The target is a DUF982 domain-containing protein from Mesorhizobium: MTAFMPVTLRFCDNKTMLVGSVADAAMALRHQWPDKTAPGYLEAARLVRLAVEGTCCPRPAFEAFREAARQQGILVAKPRSRAHEWLDAAASP

The starting antibody Fv, numbered sequentially along each chain, is: VH: QVQLVQSGAEVKKPGASVKVSCKAFGYTFTSSLIHWVRQAPGQGLEWVGWIDPEDGNTKYAQKFQGRVTMTRDTSISTAYMELSRLRSDDTAVYYCARVNYFFNLLGMEVWGQGTMVTVSS VL: DIQMTQSPSSVSASVGDRVTIACRASQDIVFFLNWYQQRPGKAPQLLIYAASKLQSGVPSRFSGSGSGTDFTLTINSLQPEDFATYYCQQDLLDPFTFGGGTKLEIK

Predicted complex (target, then binder):
Amino acid sequence: MTAFMPVTLRFCDNKTMLVGSVADAAMALRHQWPDKTAPGYLEAARLVRLAVEGTCCPRPAFEAFREAARQQGILVAKPRSRAHEWLDAAASP
Amino acid sequence: QVQLVQSGAEVKKPGASVKVSCKAFGYTFTSSLIHWVRQAPGQGLEWVGWIDPEDGNTKYAQKFQGRVTMTRDTSISTAYMELSRLRSDDTAVYYCARVNYFFNLLGMEVWGQGTMVTVSS
Amino acid sequence: DIQMTQSPSSVSASVGDRVTIACRASQDIVFFLNWYQQRPGKAPQLLIYAASKLQSGVPSRFSGSGSGTDFTLTINSLQPEDFATYYCQQDLLDPFTFGGGTKLEIK
Repeated sequence: MTAFMPVTLRFCDNKTMLVGSVADAAMALRHQWPDKTAPGYLEAARLVRLAVEGTCCPRPAFEAFREAARQQGILVAKPRSRAHEWLDAAASP
Repeated sequence: QVQLVQSGAEVKKPGASVKVSCKAFGYTFTSSLIHWVRQAPGQGLEWVGWIDPEDGNTKYAQKFQGRVTMTRDTSISTAYMELSRLRSDDTAVYYCARVNYFFNLLGMEVWGQGTMVTVSS
Repeated sequence: DIQMTQSPSSVSASVGDRVTIACRASQDIVFFLNWYQQRPGKAPQLLIYAASKLQSGVPSRFSGSGSGTDFTLTINSLQPEDFATYYCQQDLLDPFTFGGGTKLEIK
């Protein structure tokens, strides 16, 4: 199973999620996105579904997902170091 | 076991309001959205809205905007739906339903038993 | 709003039959489609979510397929308890609209 450099999302309802796989991306697609009709969102959803099902291509799916999140302004703007991200995740309740 | 229990049947006059309750058992109440869905006699299912019990945020179908208010009381794990300015075509069974929150995957996996609201002159 | 159209509105079948119910969305909903079963006088019950994923406890004779705008619920080897009304529902966009339902009756 392919893992990627994780990204943090903040949805319209202020909930946050750490996404580092196509399985994580599939879960994130159901959260409160600003525009679920945007072509980038729909393309990401299609590719992520195919990748989760094992039909194709985890990296293009994750890239499409990340770009959709960026386009809608829900990607946390400043990447943090991998160690720092792990420390934050471990401190979560 | 996970369960949603609703308040009993109501009979109302046009112009009145009704408040239906939905008490949650067997899970962390604030971890899942509660949806409200109604069904007029002999008709299909109609989505009314949802409430997030964690922060009280709501979304309502446009048809009900201005007439419906969804609230919750986390201390007793209970969601409420209040519909005002009732009309005869609001006669329906009103259901609450819990969404599977583990992955925030949708699908209303647990339903209350329904509350019949009858609006008649 | 996304309109959900189910067909047929009713179907008569016998125990052991294979039944297929169609659901069409008015716009691309990718895989954001659920199926519910409702027995008379009872609350609906989730059968299928995400177009094809079986809810826990649902018999394997139920299956869902499709993506985009066209979706299908299939019941293989119909059982007496399967005579009910079936609804599709999209959960991509508010309001989360339901199809009109398909009543499955014993022949």

All structures and outcomes here are predicted rather than measured, and real binding may differ.

## Variant 1

Problem: Does H:D52Y strengthen the binder's hold on the target? (H: and L: mark the heavy and light chains; target residues have no prefix.)

Solution: No, predicted binding gets weaker. In CDR-H2, H:D52 forms a salt bridge with K15, despite the like charge of D13 nearby. Tyrosine yields no reliable pose, plausibly because that charge pair is lost.

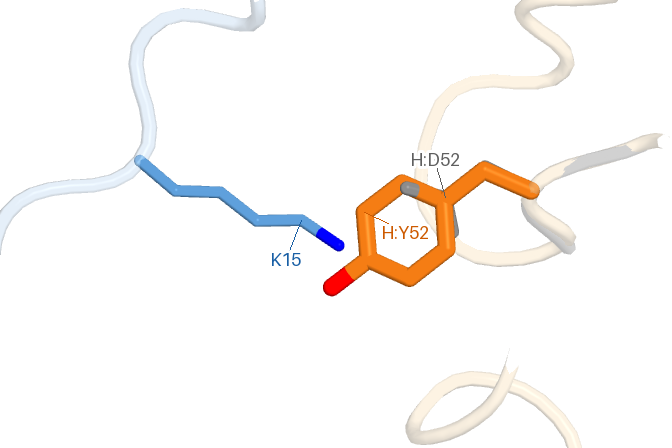
H:D52Y overlaid on the parent's pose near K15, with the old side chain gray, the new one orange and target residues blue. These views use one predicted model apiece and draw its polar contacts as dashes; the text follows the consensus of the predictions, so the two can differ.

## Variant 2

Problem: If L:L92F went into the binder, would the complex be more or less stable?

Solution: Less stable, the prediction says. This CDR-L3 leucine rests against K36 and Y41, whereas phenylalanine leaves the docking uncertain. Both are hydrophobic, so the ring's size or shape may be at fault.

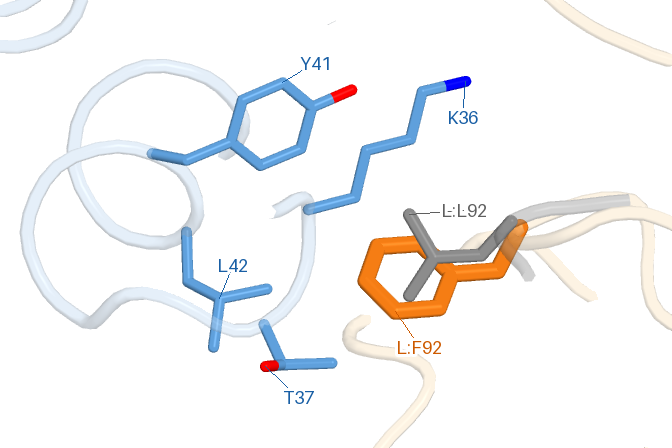
L:L92F beside K36, T37, Y41 and L42.

## Variant 3

Problem: Should I expect L:S52D to boost binding?

Solution: Yes, a large boost is predicted, and this becomes the parent sequence. In CDR-L2, serine's hydrogen bond to the helical R49 becomes a salt bridge, which apparently outweighs repulsion from nearby E53. Elsewhere, L:D28 gains contact with L42.

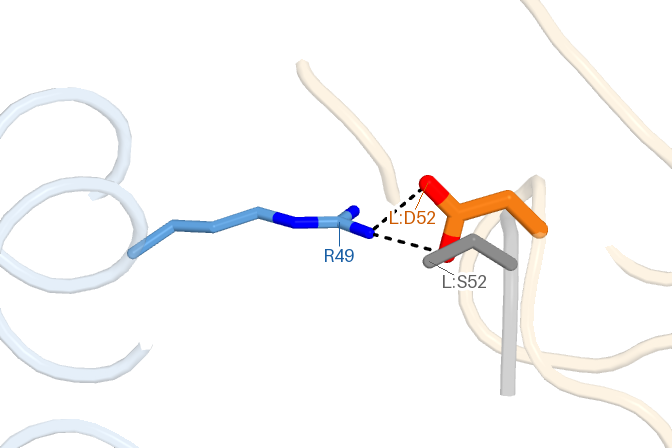
L:S52D beside R49.

## Variant 4

Problem: Assume H:D55S is introduced. Is binding predicted to drop?

Solution: Yes, it is predicted to drop. The CDR-H2 aspartate only grazes K15, while serine makes no lasting contact, and L:V30 loses its packing against A45. Charges attract over a distance, so even a loosely placed carboxylate may help.

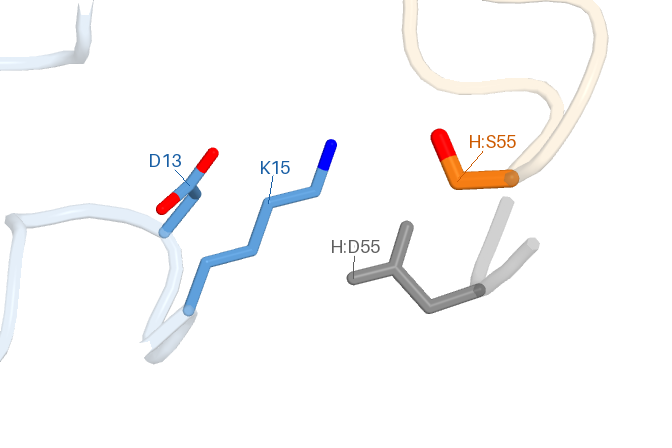
H:D55S near D13 and K15.

## Variant 5

Problem: Does L:L92Q tighten the binder's grip?

Solution: No, predicted binding gets far weaker. Leucine lies against K36 and Y41, with a backbone hydrogen bond to K36. Glutamine is similar in size but polar, and gives no dependable pose, suggesting that nonpolar packing matters here.

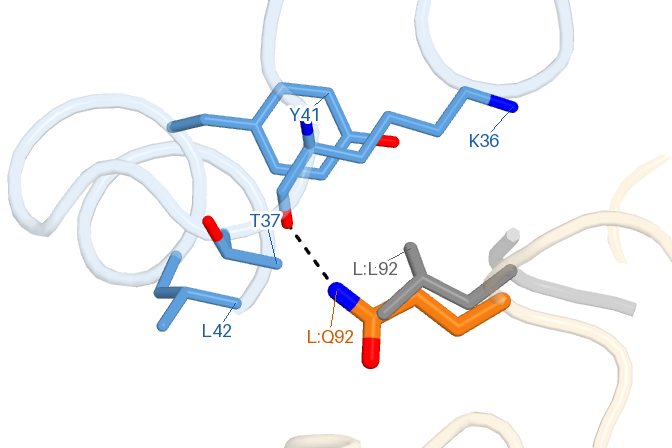
L:L92Q with K36, T37, Y41 and L42.

## Variant 6

Problem: With H:F102S + L:L92K, would the complex be more or less stable?

Solution: Far less stable, as modelled. In the parent sequence, H:F102 of CDR-H3 brushes M27 and L:L92 meets K36 and Y41; the variant cannot be placed reliably. Lysine may be repelled by K36, but this pairing cannot separate the two edits' effects.

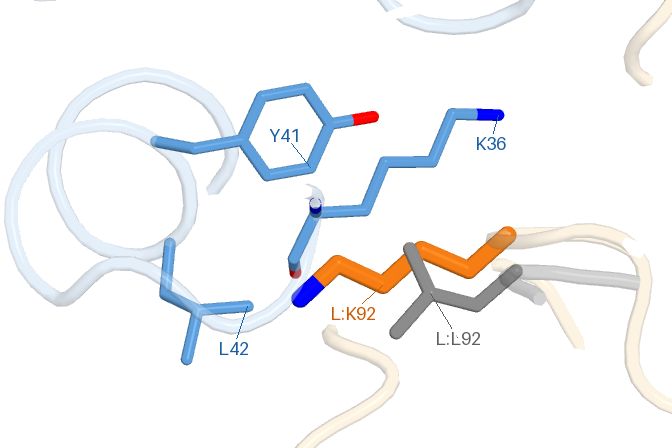
L:L92K overlaid on the parent's pose, with K36, Y41 and L42.

## Variant 7

Problem: Should I expect H:L106K to improve binding?

Solution: No, expect about the same binding, so the parent sequence stands. The CDR-H3 leucine packs against R30, which lysine only skims. Neighbouring H:L105 takes up contact with R30, perhaps compensating.

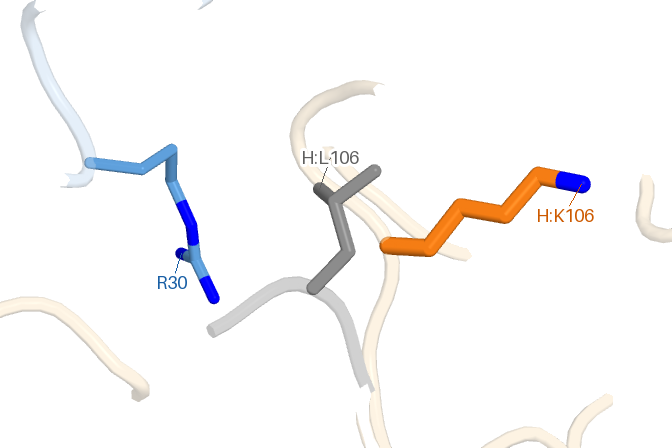
H:L106K beside R30.

## Variant 8

Problem: Assume H:L105F is introduced. Is binding predicted to drop?

Solution: No, it is predicted to rise, and the edit joins the parent sequence. Leucine at this CDR-H3 position has no consistent partner, while phenylalanine reaches A26 and R49, both in helices. Its broad ring probably fills space between them.

Other contacts shift too: H:W50 meets Q32, L:L92 trades Y41 for L42, and packing is lost between H:L106 and R30 and between L:V30 and A45.

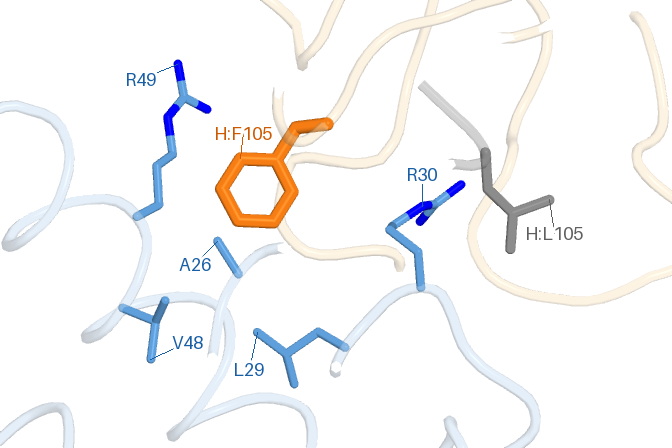
H:L105F with A26, L29, R30, V48 and R49, the old binder overlaid on the new pose.

## Variant 9

Problem: Does L:D28Y + L:V30M strengthen the hold on the target?

Solution: No, computed binding gets far weaker. Both original CDR-L1 residues lean on L42, and L:V30 also meets R46. With the replacements, no trustworthy pose emerges. Larger side chains may crowd this helix, though either edit could be responsible.

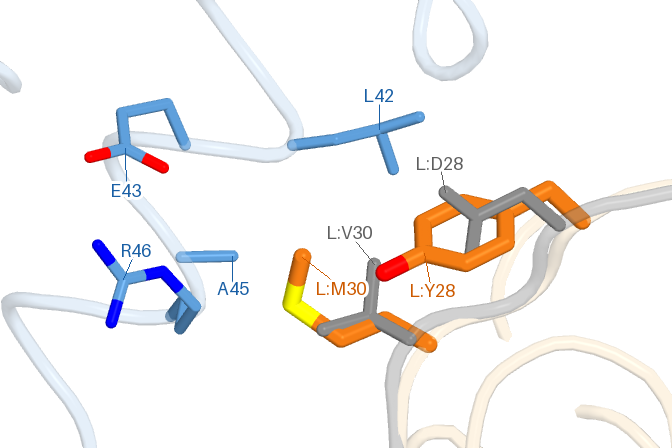
L:D28Y + L:V30M near L42, E43, A45 and R46.

## Variant 10

Problem: If H:D52W went in, would the complex be more or less stable?

Solution: Much less stable, by prediction. Tryptophan lies against K15 but cannot form aspartate's salt bridge, and new packing between H:F102 and M27 does not make up the difference. Together with H:D52Y, this suggests K15 is better served by charge than by aromatic bulk.

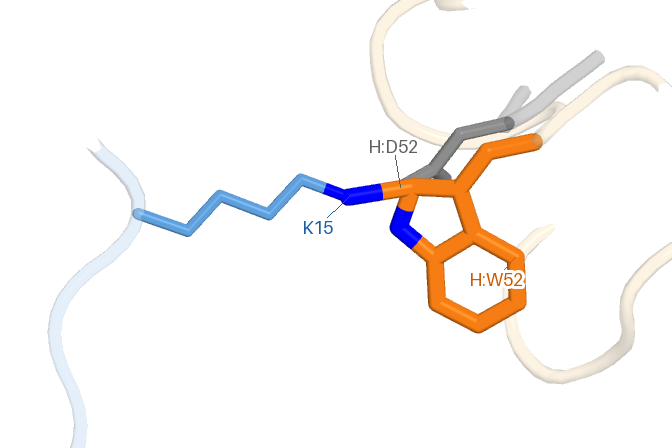
H:D52W beside K15.

## Variant 11

Problem: Should I expect H:L33Y + H:F102S to boost binding?

Solution: Yes, a boost is expected, and both edits enter the parent sequence. Beforehand, neither H:L33 in CDR-H1 nor H:F102 keeps a steady contact. Afterwards, tyrosine lightly touches K15 and Q32, and serine grazes M27. Such faint contacts do not clearly explain the gain, and neither edit can be credited alone. The result does make L:L92K the likelier culprit in variant 6.

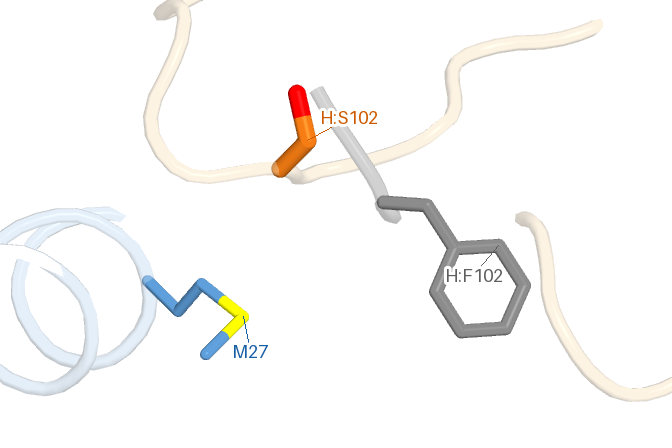
H:F102S beside M27.

## Variant 12

Problem: Assume H:D55N + L:K53R is introduced. Is binding predicted to fall?

Solution: Yes, it is predicted to fall. H:D55 by now forms a salt bridge with K15, whereas neutral asparagine merely brushes D13 and K15. In CDR-L2, arginine keeps lysine's packing and salt bridge with E53, and its closeness to the like-charged R49.

Elsewhere, H:E54 pairs with K15 and H:Y33 hydrogen-bonds to Q32, but H:D52 nears the negative D13 and L:D28 leaves L42. Losing the H:D55 charge is a plausible cause, though it is not isolated here.

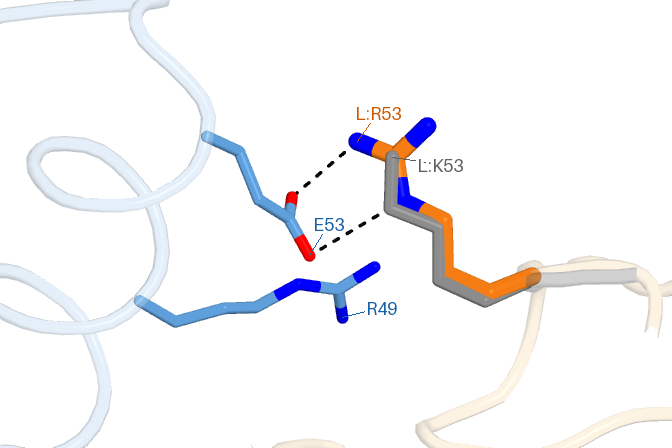
L:K53R with R49 and E53.

## Variant 13

Problem: Does L:L93I strengthen binding?

Solution: No, predicted binding stays roughly where it was, and the edit is not kept. Both isomers just graze the loop residue T37 from CDR-L3, so their different branching probably matters little.

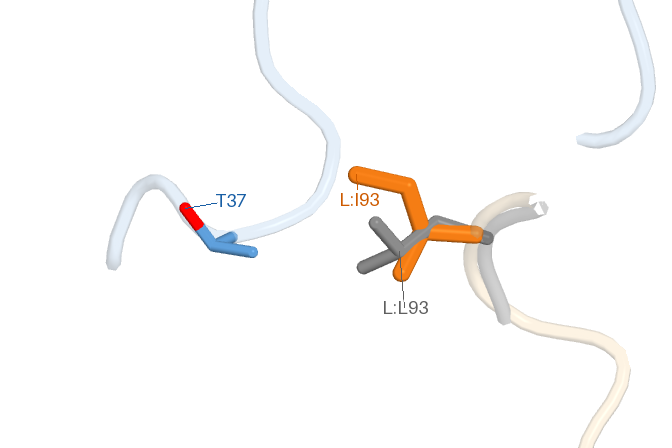
L:L93I beside T37.

## Variant 14

Problem: If H:Y33F went into the binder, would the complex be more or less stable?

Solution: Less stable, as computed. Both rings make only glancing contact with K15 and Q32, so the contacts leave the decline unexplained. The edit removes just the hydroxyl, which may suit these polar neighbours.

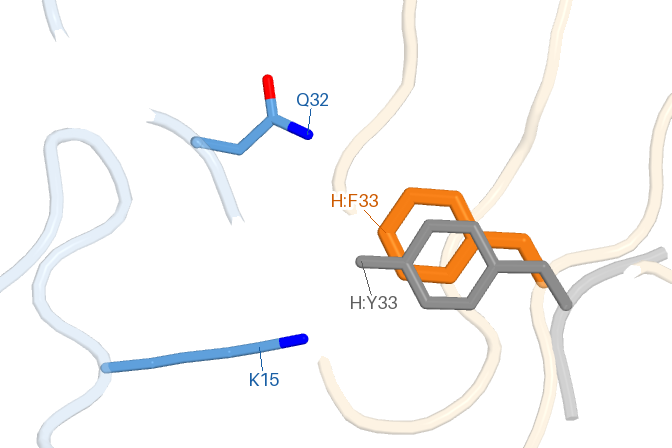
H:Y33F with K15 and Q32.

## Variant 15

Problem: Should I expect L:A50V to boost binding?

Solution: No, expect a decline. Valine keeps this CDR-L2 position's backbone hydrogen bond to R49 and adds packing against it, so no lost contact accounts for the result. Perhaps the branched side chain constrains an arginine that already has several partners.

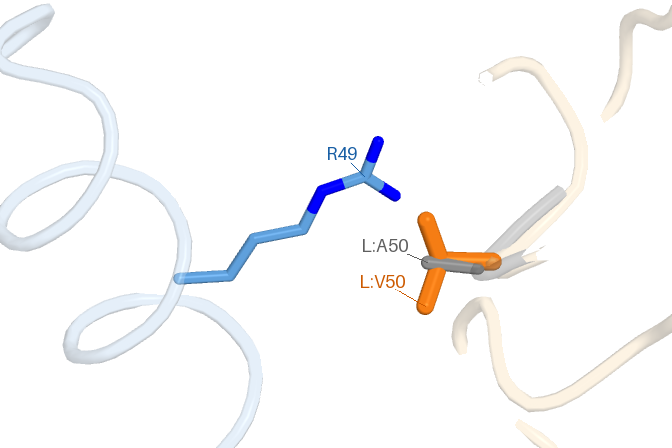
L:A50V beside R49.

## The resulting design

The best design carries H:L33Y + H:F102S + H:L105F + L:S52D and is predicted to bind far better than the start, with a confidently modelled interface.

Its sequence is: VH: QVQLVQSGAEVKKPGASVKVSCKAFGYTFTSSYIHWVRQAPGQGLEWVGWIDPEDGNTKYAQKFQGRVTMTRDTSISTAYMELSRLRSDDTAVYYCARVNYSFNFLGMEVWGQGTMVTVSS VL: DIQMTQSPSSVSASVGDRVTIACRASQDIVFFLNWYQQRPGKAPQLLIYAADKLQSGVPSRFSGSGSGTDFTLTINSLQPEDFATYYCQQDLLDPFTFGGGTKLEIK

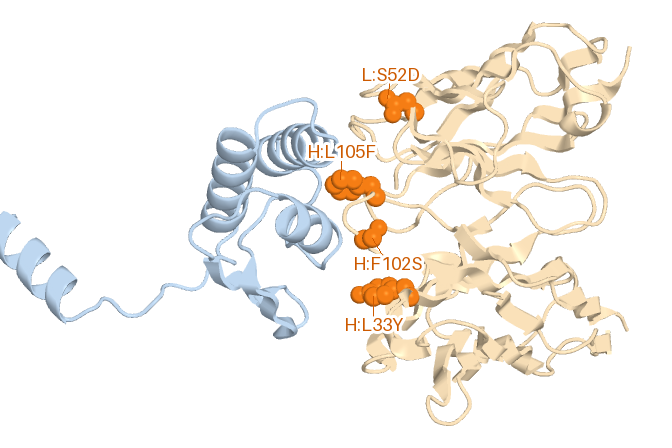
The whole final complex, with the target pale blue, the binder pale orange and side chains that differ from the start as orange spheres.

The predictions favor carboxylates facing the target's positive residues: H:D52 and H:D55 at K15, and L:D52 at R49. L:D91 likewise pairs with R30, though it is never varied, while positive L:K53 meets E53.

They also favor aromatic packing on the helices, notably H:F105, which finally lies against A26, L29, R30 and R49. Unedited rings surround it: H:F103 on A23 and V52, H:Y101 on R30, and L:F31 and L:F32 on A45. Leucine is the best of the residues tried at L:92, and tyrosine is preferred to phenylalanine at H:33.

For predicted binding, avoid neutralizing the aspartates near K15, putting polar or aromatic side chains at L:92, enlarging L:A50, or enlarging L:D28 and L:V30 together. Added bulk appears most useful where a side chain does not yet reach the target.